Substitutions in a minibinder against a Gcp-like protein

The target was a Gcp-like domain-containing protein from Candidatus Levybacteria.

Target sequence: MVRLTIDTTDSAQVMVGLCIDEKEDKIVQDVERGNSQKVLLLIDTLLKQNRLHPTEIDEVEVNSGPGSFTGIKVGVSLANALGFALNVPVNGGISAKPKYE

Starting binder: MSEEEEKKFEELVEELYEIWAKVGKKKGYSDEEILAAARFYIKKMLENGIDNESIENFLEQLKEELKVDKGDSAEEFILSLLEAVLEQLKKEQ

Here is the predicted structure of the unmutated complex.
């Protein structure tokens, strides 16, 4: 079981994580600008570090909020796009919905 | 779908096609296959309530990934998405 996690709700940093069965790995990166433009790079980096292809992801979890409006939109849109491309659940369903409050 | 919504749909499809063509043609996928995958994927997202802005954000991230690529890693990632979508498309036909 491979679960990808994404949390972009904090305006000061981005977190991406992998849970491979019971093992966890993550990248937390401080970002001033361009959070939306670097999240895929972090995900790809994390997958390569764990010798995984994107198609081995079984589910996606994304922090849908509350938090930074811009950050939530970035993370949720990315998680949903990946879920549809890989045909895997996002937050246990078809897609995640942003929770701005 | 209104004419304005259909025009926007075609714009999103064309944008994704351009991104996927950069990696898919190297692996021998035809323009027709790549375009069909792009249409299928954009349509699937829209039908499930993903708005245009969210799709544009995702496409922008794909473009940025290709700009910062070092050692073909980004191309392999983006190709994997194309191939996953093509596999879905085959199953639904």
């Amino acid at each position: 079981m491979v679960r990808l996690t994404i949390d972009t709700t904090d305006s000061a940093q981005v977190m991406v994580g992998l849970c491979i069965d019971e093992k966890e790995d993550k990248i937390v990166q401080d970002v001033e600008r361009g959070n939306s433009q670097k999240v895929l790079l972090l995900i790809d980096t994390l997958l390569k570090q764990n010798r995984l292809h994107p198609t081995e992801i079984d589910e996606v979890e994304v922090n849908s909020g509350p938090g930074s409006f811009t950050g939530i939109k970035v993370g949720v849109s990315l998680a949903n796009a990946l879920g549809f491309a890989l045909n895997v659940p996002v937050n246990g369903g078809i897609s995640a919905k942003p929770k701005y409050e | 779908m209104s004419e304005e919504e259909e025009k926007k749909f075609e714009e999103l499809v064309e944008e994704l096609y351009e991104i996927w063509a950069k990696v898919g043609k190297k692996k021998g996928y035809s323009d027709e296959e790549i375009l069909a995958a792009a249409r299928f994927y954009i349509k699937k997202m829209l039908e499930n309530g993903i708005d245009n802005e969210s799709i544009e954000n995702f496409l922008e991230q794909l473009k940025e990934e290709l700009k910062v690529d070092k050692g073909d890693s980004a191309e392999e990632f983006i190709l994997s998405l194309l191939e996953a979508v093509l596999e879905q498309l085959k199953k639904e036909q």

All structures and binding outcomes described here were computed, and none was measured.

The first mutant, I50R, ranked far worse than the starting binder, which served as the initial baseline. I50, in a binder loop, had rested against target N80 and F84. With arginine there, the binder could not be placed reliably, so no new contacts could be read. A long, charged side chain was probably a poor replacement for a compact hydrophobic one beside an aromatic ring.

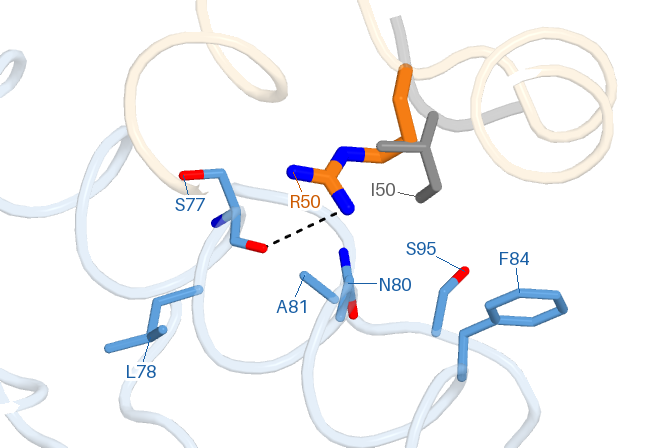
I50R near target N80, A81 and F84, with the old side chain gray, the new one orange and target residues blue. Only one of the repeated predictions is pictured each time, with dashes for its possible hydrogen bonds; only those that persist from model to model count as bonds in the text.

N57G, in binder helix 3, ranked worse. The asparagine had only grazed target S36 and V74, and glycine made no lasting contact. Binder Q61 also lost its hydrogen bond to the backbone of target S36. Glycine tends to loosen helices, which may have mattered more than the faint contacts it removed.

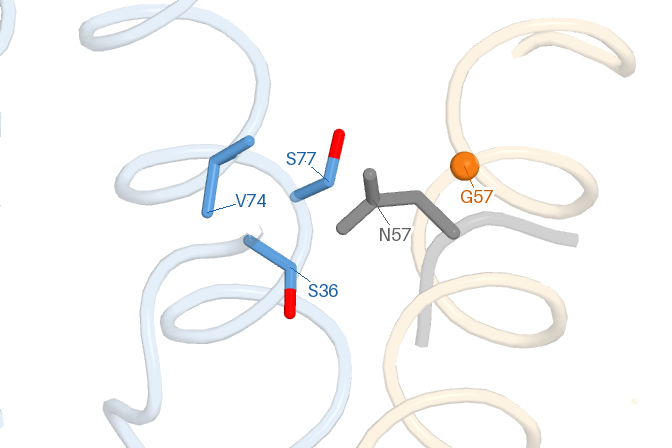
N57G with target S36, V74 and S77.

The calculation strongly disfavored M45Y+N57D. In binder helix 2, tyrosine kept methionine's contact with target A81 and added F84, while the aspartate merely brushed target K73 and S77. Binder Q61 again lost its bond to target S36. The rigid ring may have fitted poorly, but the cost could not be assigned to either substitution.

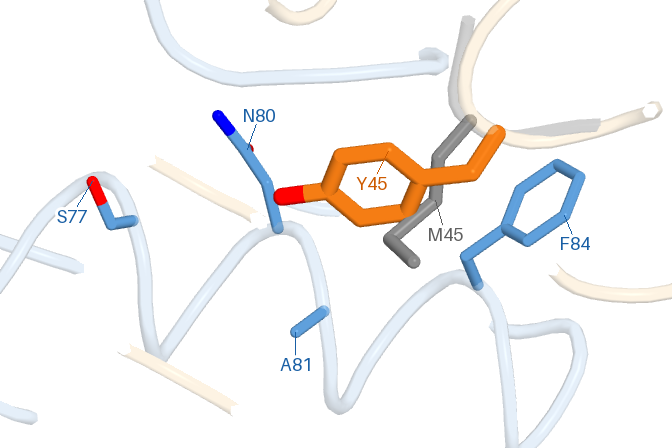
M45Y with target S77, N80, A81 and F84.

Y41F+F77L ranked better and became the baseline. In binder helix 2, phenylalanine gave up tyrosine's hydrogen bond to the backbone of target A81 but lay against A81, F84 and A85, a nonpolar patch suited to a plain ring. In helix 4, leucine kept contact with target L40, D44 and P54 while trading L47 for I43. Elsewhere, binder E65 reached target K38 and no longer sat close to the like charge of target D44, and binder Q61 switched its backbone partner from target S36 to V74. Better nonpolar fit and less repulsion were plausible reasons, though neither substitution was tested alone.

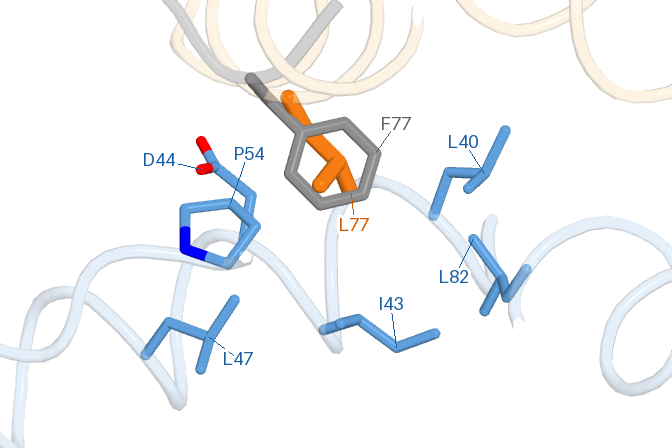
F77L with target L40, I43, D44, L47 and P54.

N48V+Q88M ranked far worse. Valine at binder position 48 touched target I94, as asparagine had. Near the end of helix 4, Q88 had hydrogen-bonded to the backbone of target F84 and A85, whereas methionine only leaned against those residues. Carbonyls at the end of a target helix welcome a donor such as glutamine's amide, so losing it was a likely cost, although valine could also have contributed.

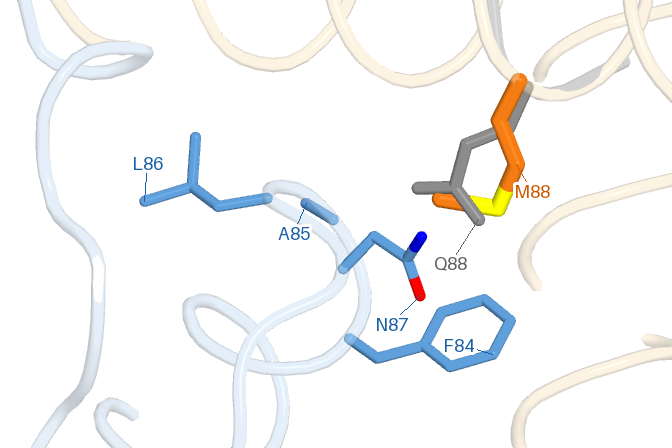
Q88M with target F84, A85, L86 and N87.

On this baseline, I50R ranked far worse. Arginine touched target N80 just as isoleucine had, but binder E53 lost its packing against target K73, and binder E65 lost its packing against target L41. The larger residue may have shifted the binder as a whole.

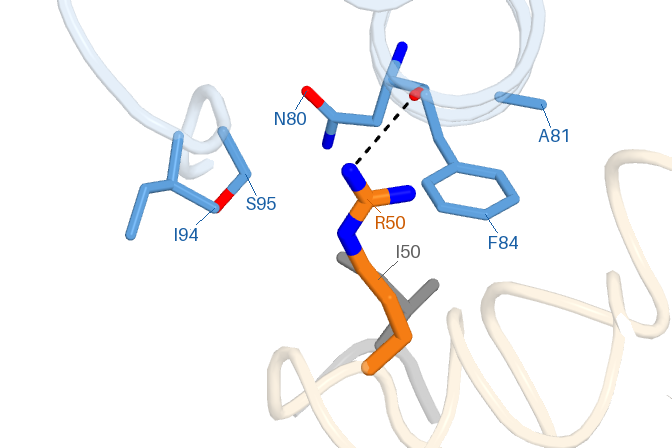
I50R with target N80, F84, I94 and S95.

N48L+S80L was strongly disfavored by the calculation. Each leucine kept its predecessor's target partner, I94 for binder position 48 and P54 for position 80 in helix 4. Meanwhile binder F41 parted from target A85, and binder E65 from target L41. The extra hydrophobic bulk thus found no new partners at either site, and one or both leucines may have crowded the interface.

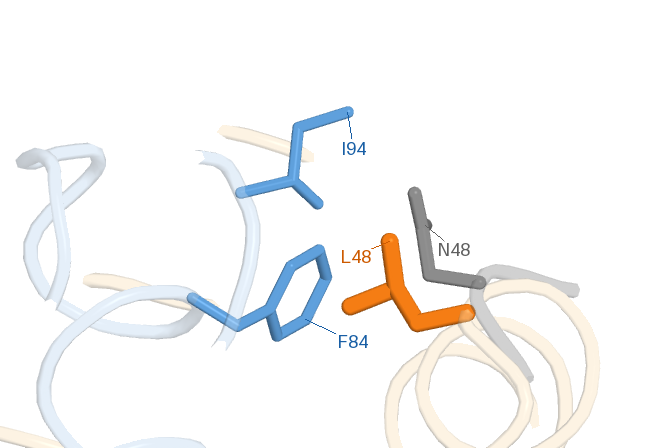
N48L with target F84 and I94.

E53A+A84L ranked far worse. Alanine removed the salt bridge from E53, in binder helix 3, to target K73. In helix 4, A84 had only skimmed target A85 and L86, and leucine now pressed against A85. Binder F41 lost target A85, and binder L77 lost target P54. Either the missing charge pair or the added bulk could have been responsible.

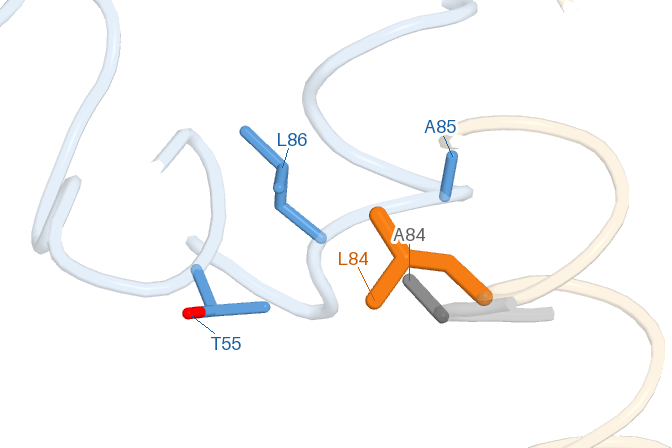
A84L, from E53A+A84L, with target T55, A85 and L86.

A84L alone also ranked far worse, so it needed no help from E53A. Leucine reached target T55, A85 and L86, but its binder neighbors paid: S80 lost target P54, and L81 lost target A85. In both mutants, leucine seemed to act as a wedge where alanine had let the helix lie close.

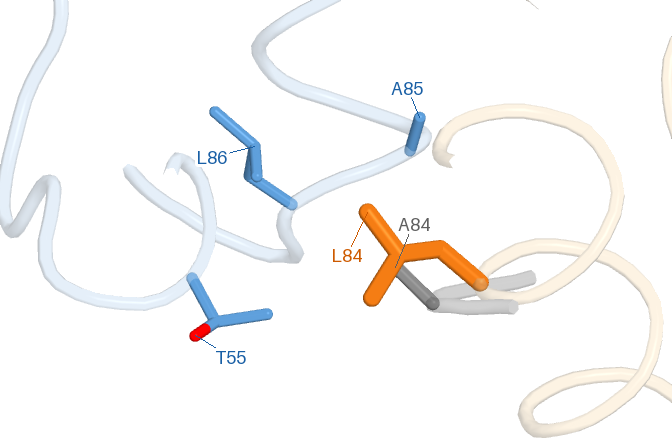
A84L with target T55, A85 and L86.

The calculation strongly disfavored Q61E, in binder helix 3. Glutamine had hydrogen-bonded to the backbone of target V74. Glutamate instead bonded to the backbone of target V39 and L40 and touched K38 and L40, while binder E65 lost target K38. Glutamate cannot donate a hydrogen bond as glutamine can, and it may have competed with E65 for the same site.

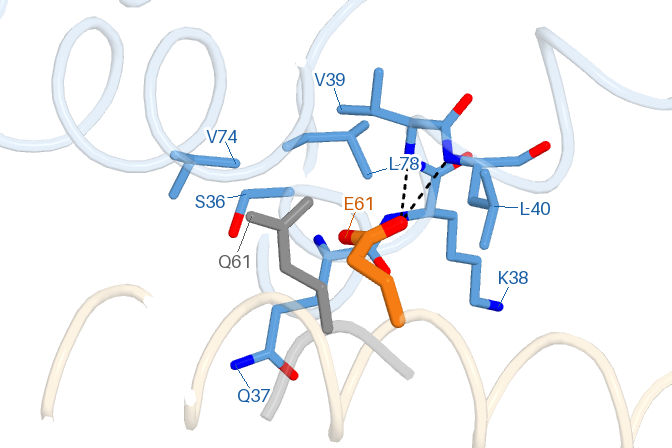
Q61E with target K38, V39, L40 and V74.

D72G ranked better and was carried forward with Y41F+F77L as the new baseline. Neither residue at this binder loop position made lasting contact with the target, so direct contacts did not explain the gain. Glycine may have eased the turn into helix 4, or removing a negative charge may have helped. Elsewhere, binder F58 gained target S77, binder Q61 moved its bond to the backbone of target Q37, and binder E65 traded packing against target L41 for V39.

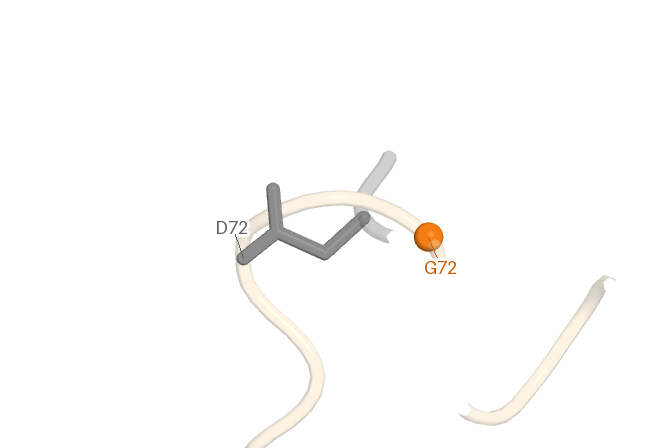
D72G, with no target residue close enough to be drawn.

With the glycine in place, I50R ranked far worse. Arginine formed a hydrogen bond to target S95 but gave up isoleucine's contacts with N80 and F84. Binder N48 also lost target F84, and binder F41 lost target A85. The new polar bond apparently could not make up for the disturbed packing.

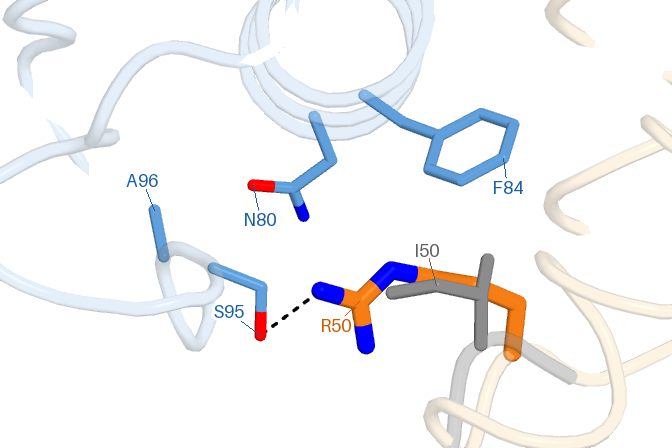
I50R with target N80, F84, S95 and A96.

I50R+N57D was strongly disfavored. Where binder N57 had hardly reached target K73 and S77, aspartate formed a salt bridge with K73. Arginine kept target N80 but lost F84. Since I50R had been costly alone, this mutant showed only that the added salt bridge did not rescue it.

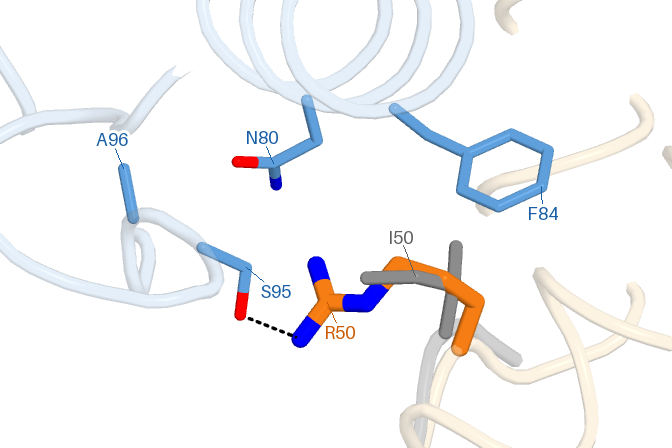
I50R, from I50R+N57D, with target N80, F84, S95 and A96.

V68E ranked about the same, and the baseline was kept. Valine, in binder helix 3, had made only glancing contact with target K38, and glutamate formed a salt bridge with it. However, binder F58 lost target S77, and binder E65 lost packing against target V39. Those losses may have offset the gain, and exposed salt bridges often add little because water already solvates both charges.

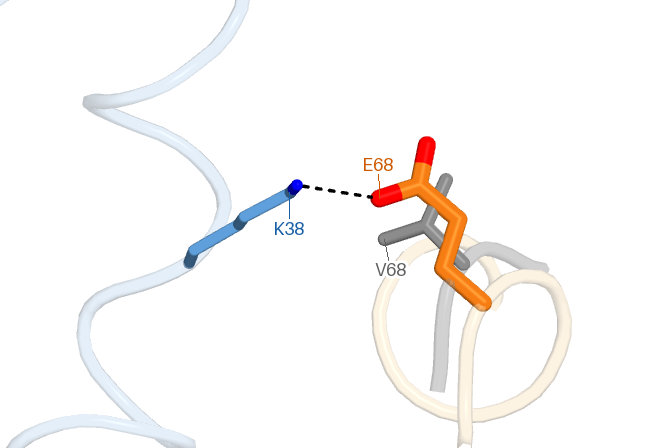
V68E with target K38.

E65L ranked far worse. From binder helix 3, glutamate had hydrogen-bonded to the backbone of target V39, L40 and L41. Leucine touched L40 and L41 but could form none of those bonds, and binder N48 and I50 both lost target F84. The carboxylate had probably capped the free backbone NH groups at the start of a target helix, a job no hydrophobic side chain can do.

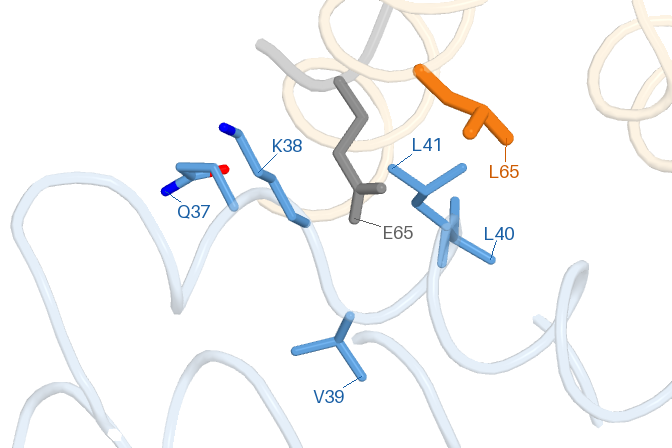
E65L with target K38, V39, L40 and L41.

Q61F was strongly disfavored by the calculation. The ring lay against target V39, L40, V74 and L78, but glutamine's bond to the backbone of target Q37 was gone, as was the bond from binder E65 to the backbone of target L41. Like glutamate at this position, phenylalanine lacked a side-chain donor, moved against target L40 and appeared to disturb E65.

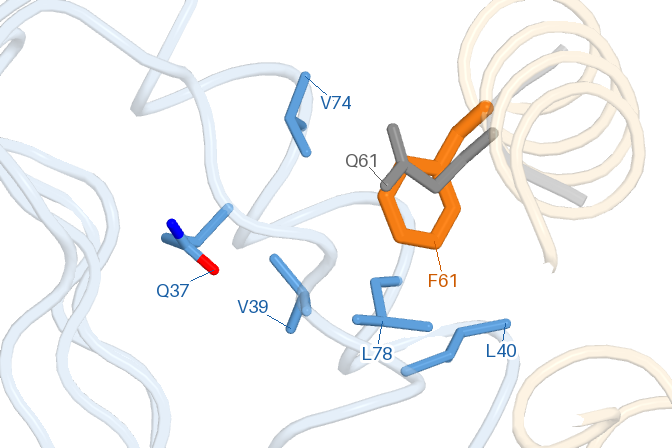
Q61F with target Q37, V39, L40, V74 and L78.

The best design overall carried Y41F+D72G+F77L. It ranked better than the starting binder, and its interface was predicted with confidence.

Final binder: MSEEEEKKFEELVEELYEIWAKVGKKKGYSDEEILAAARFFIKKMLENGIDNESIENFLEQLKEELKVDKGGSAEELILSLLEAVLEQLKKEQ

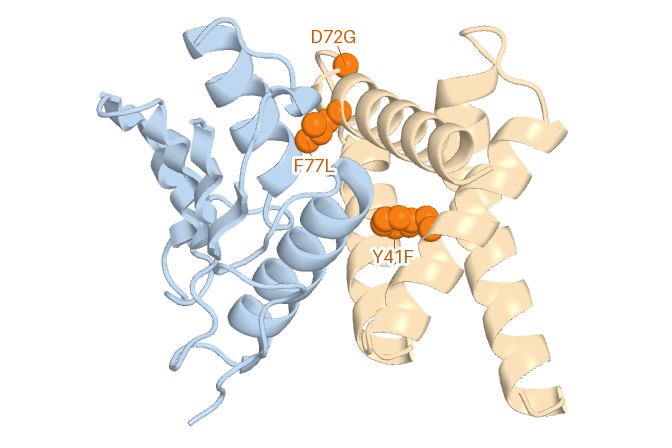
The final complex, with the target pale blue, the binder pale orange and the side chains that differ from the start shown as orange spheres.

Taken together, the predictions favor a binder that covers the target's nonpolar surface with closely fitting side chains. Binder F41, M45 and I50 covered the region around target A81 and F84, while binder F58, L62, L77 and L81 met target L78, L40, I43 and L86. F41 and L77 were favored as a pair, and glycine was favored at loop position 72, away from the target.

The predictions also favor polar groups that satisfy the target's backbone: a carboxylate at binder position 65 for target V39 to L41, a neutral amide at position 61 and, less certainly, a donor at position 88 for target F84 and A85. The salt bridge from binder E53 to target K73 remained in the final design, though its value was never isolated. The binder changes to avoid are arginine at 50, glycine at 57, glutamate or phenylalanine at 61, leucine at 65 and added bulk at 84. New contacts did not improve predicted binding when they came at the expense of existing ones.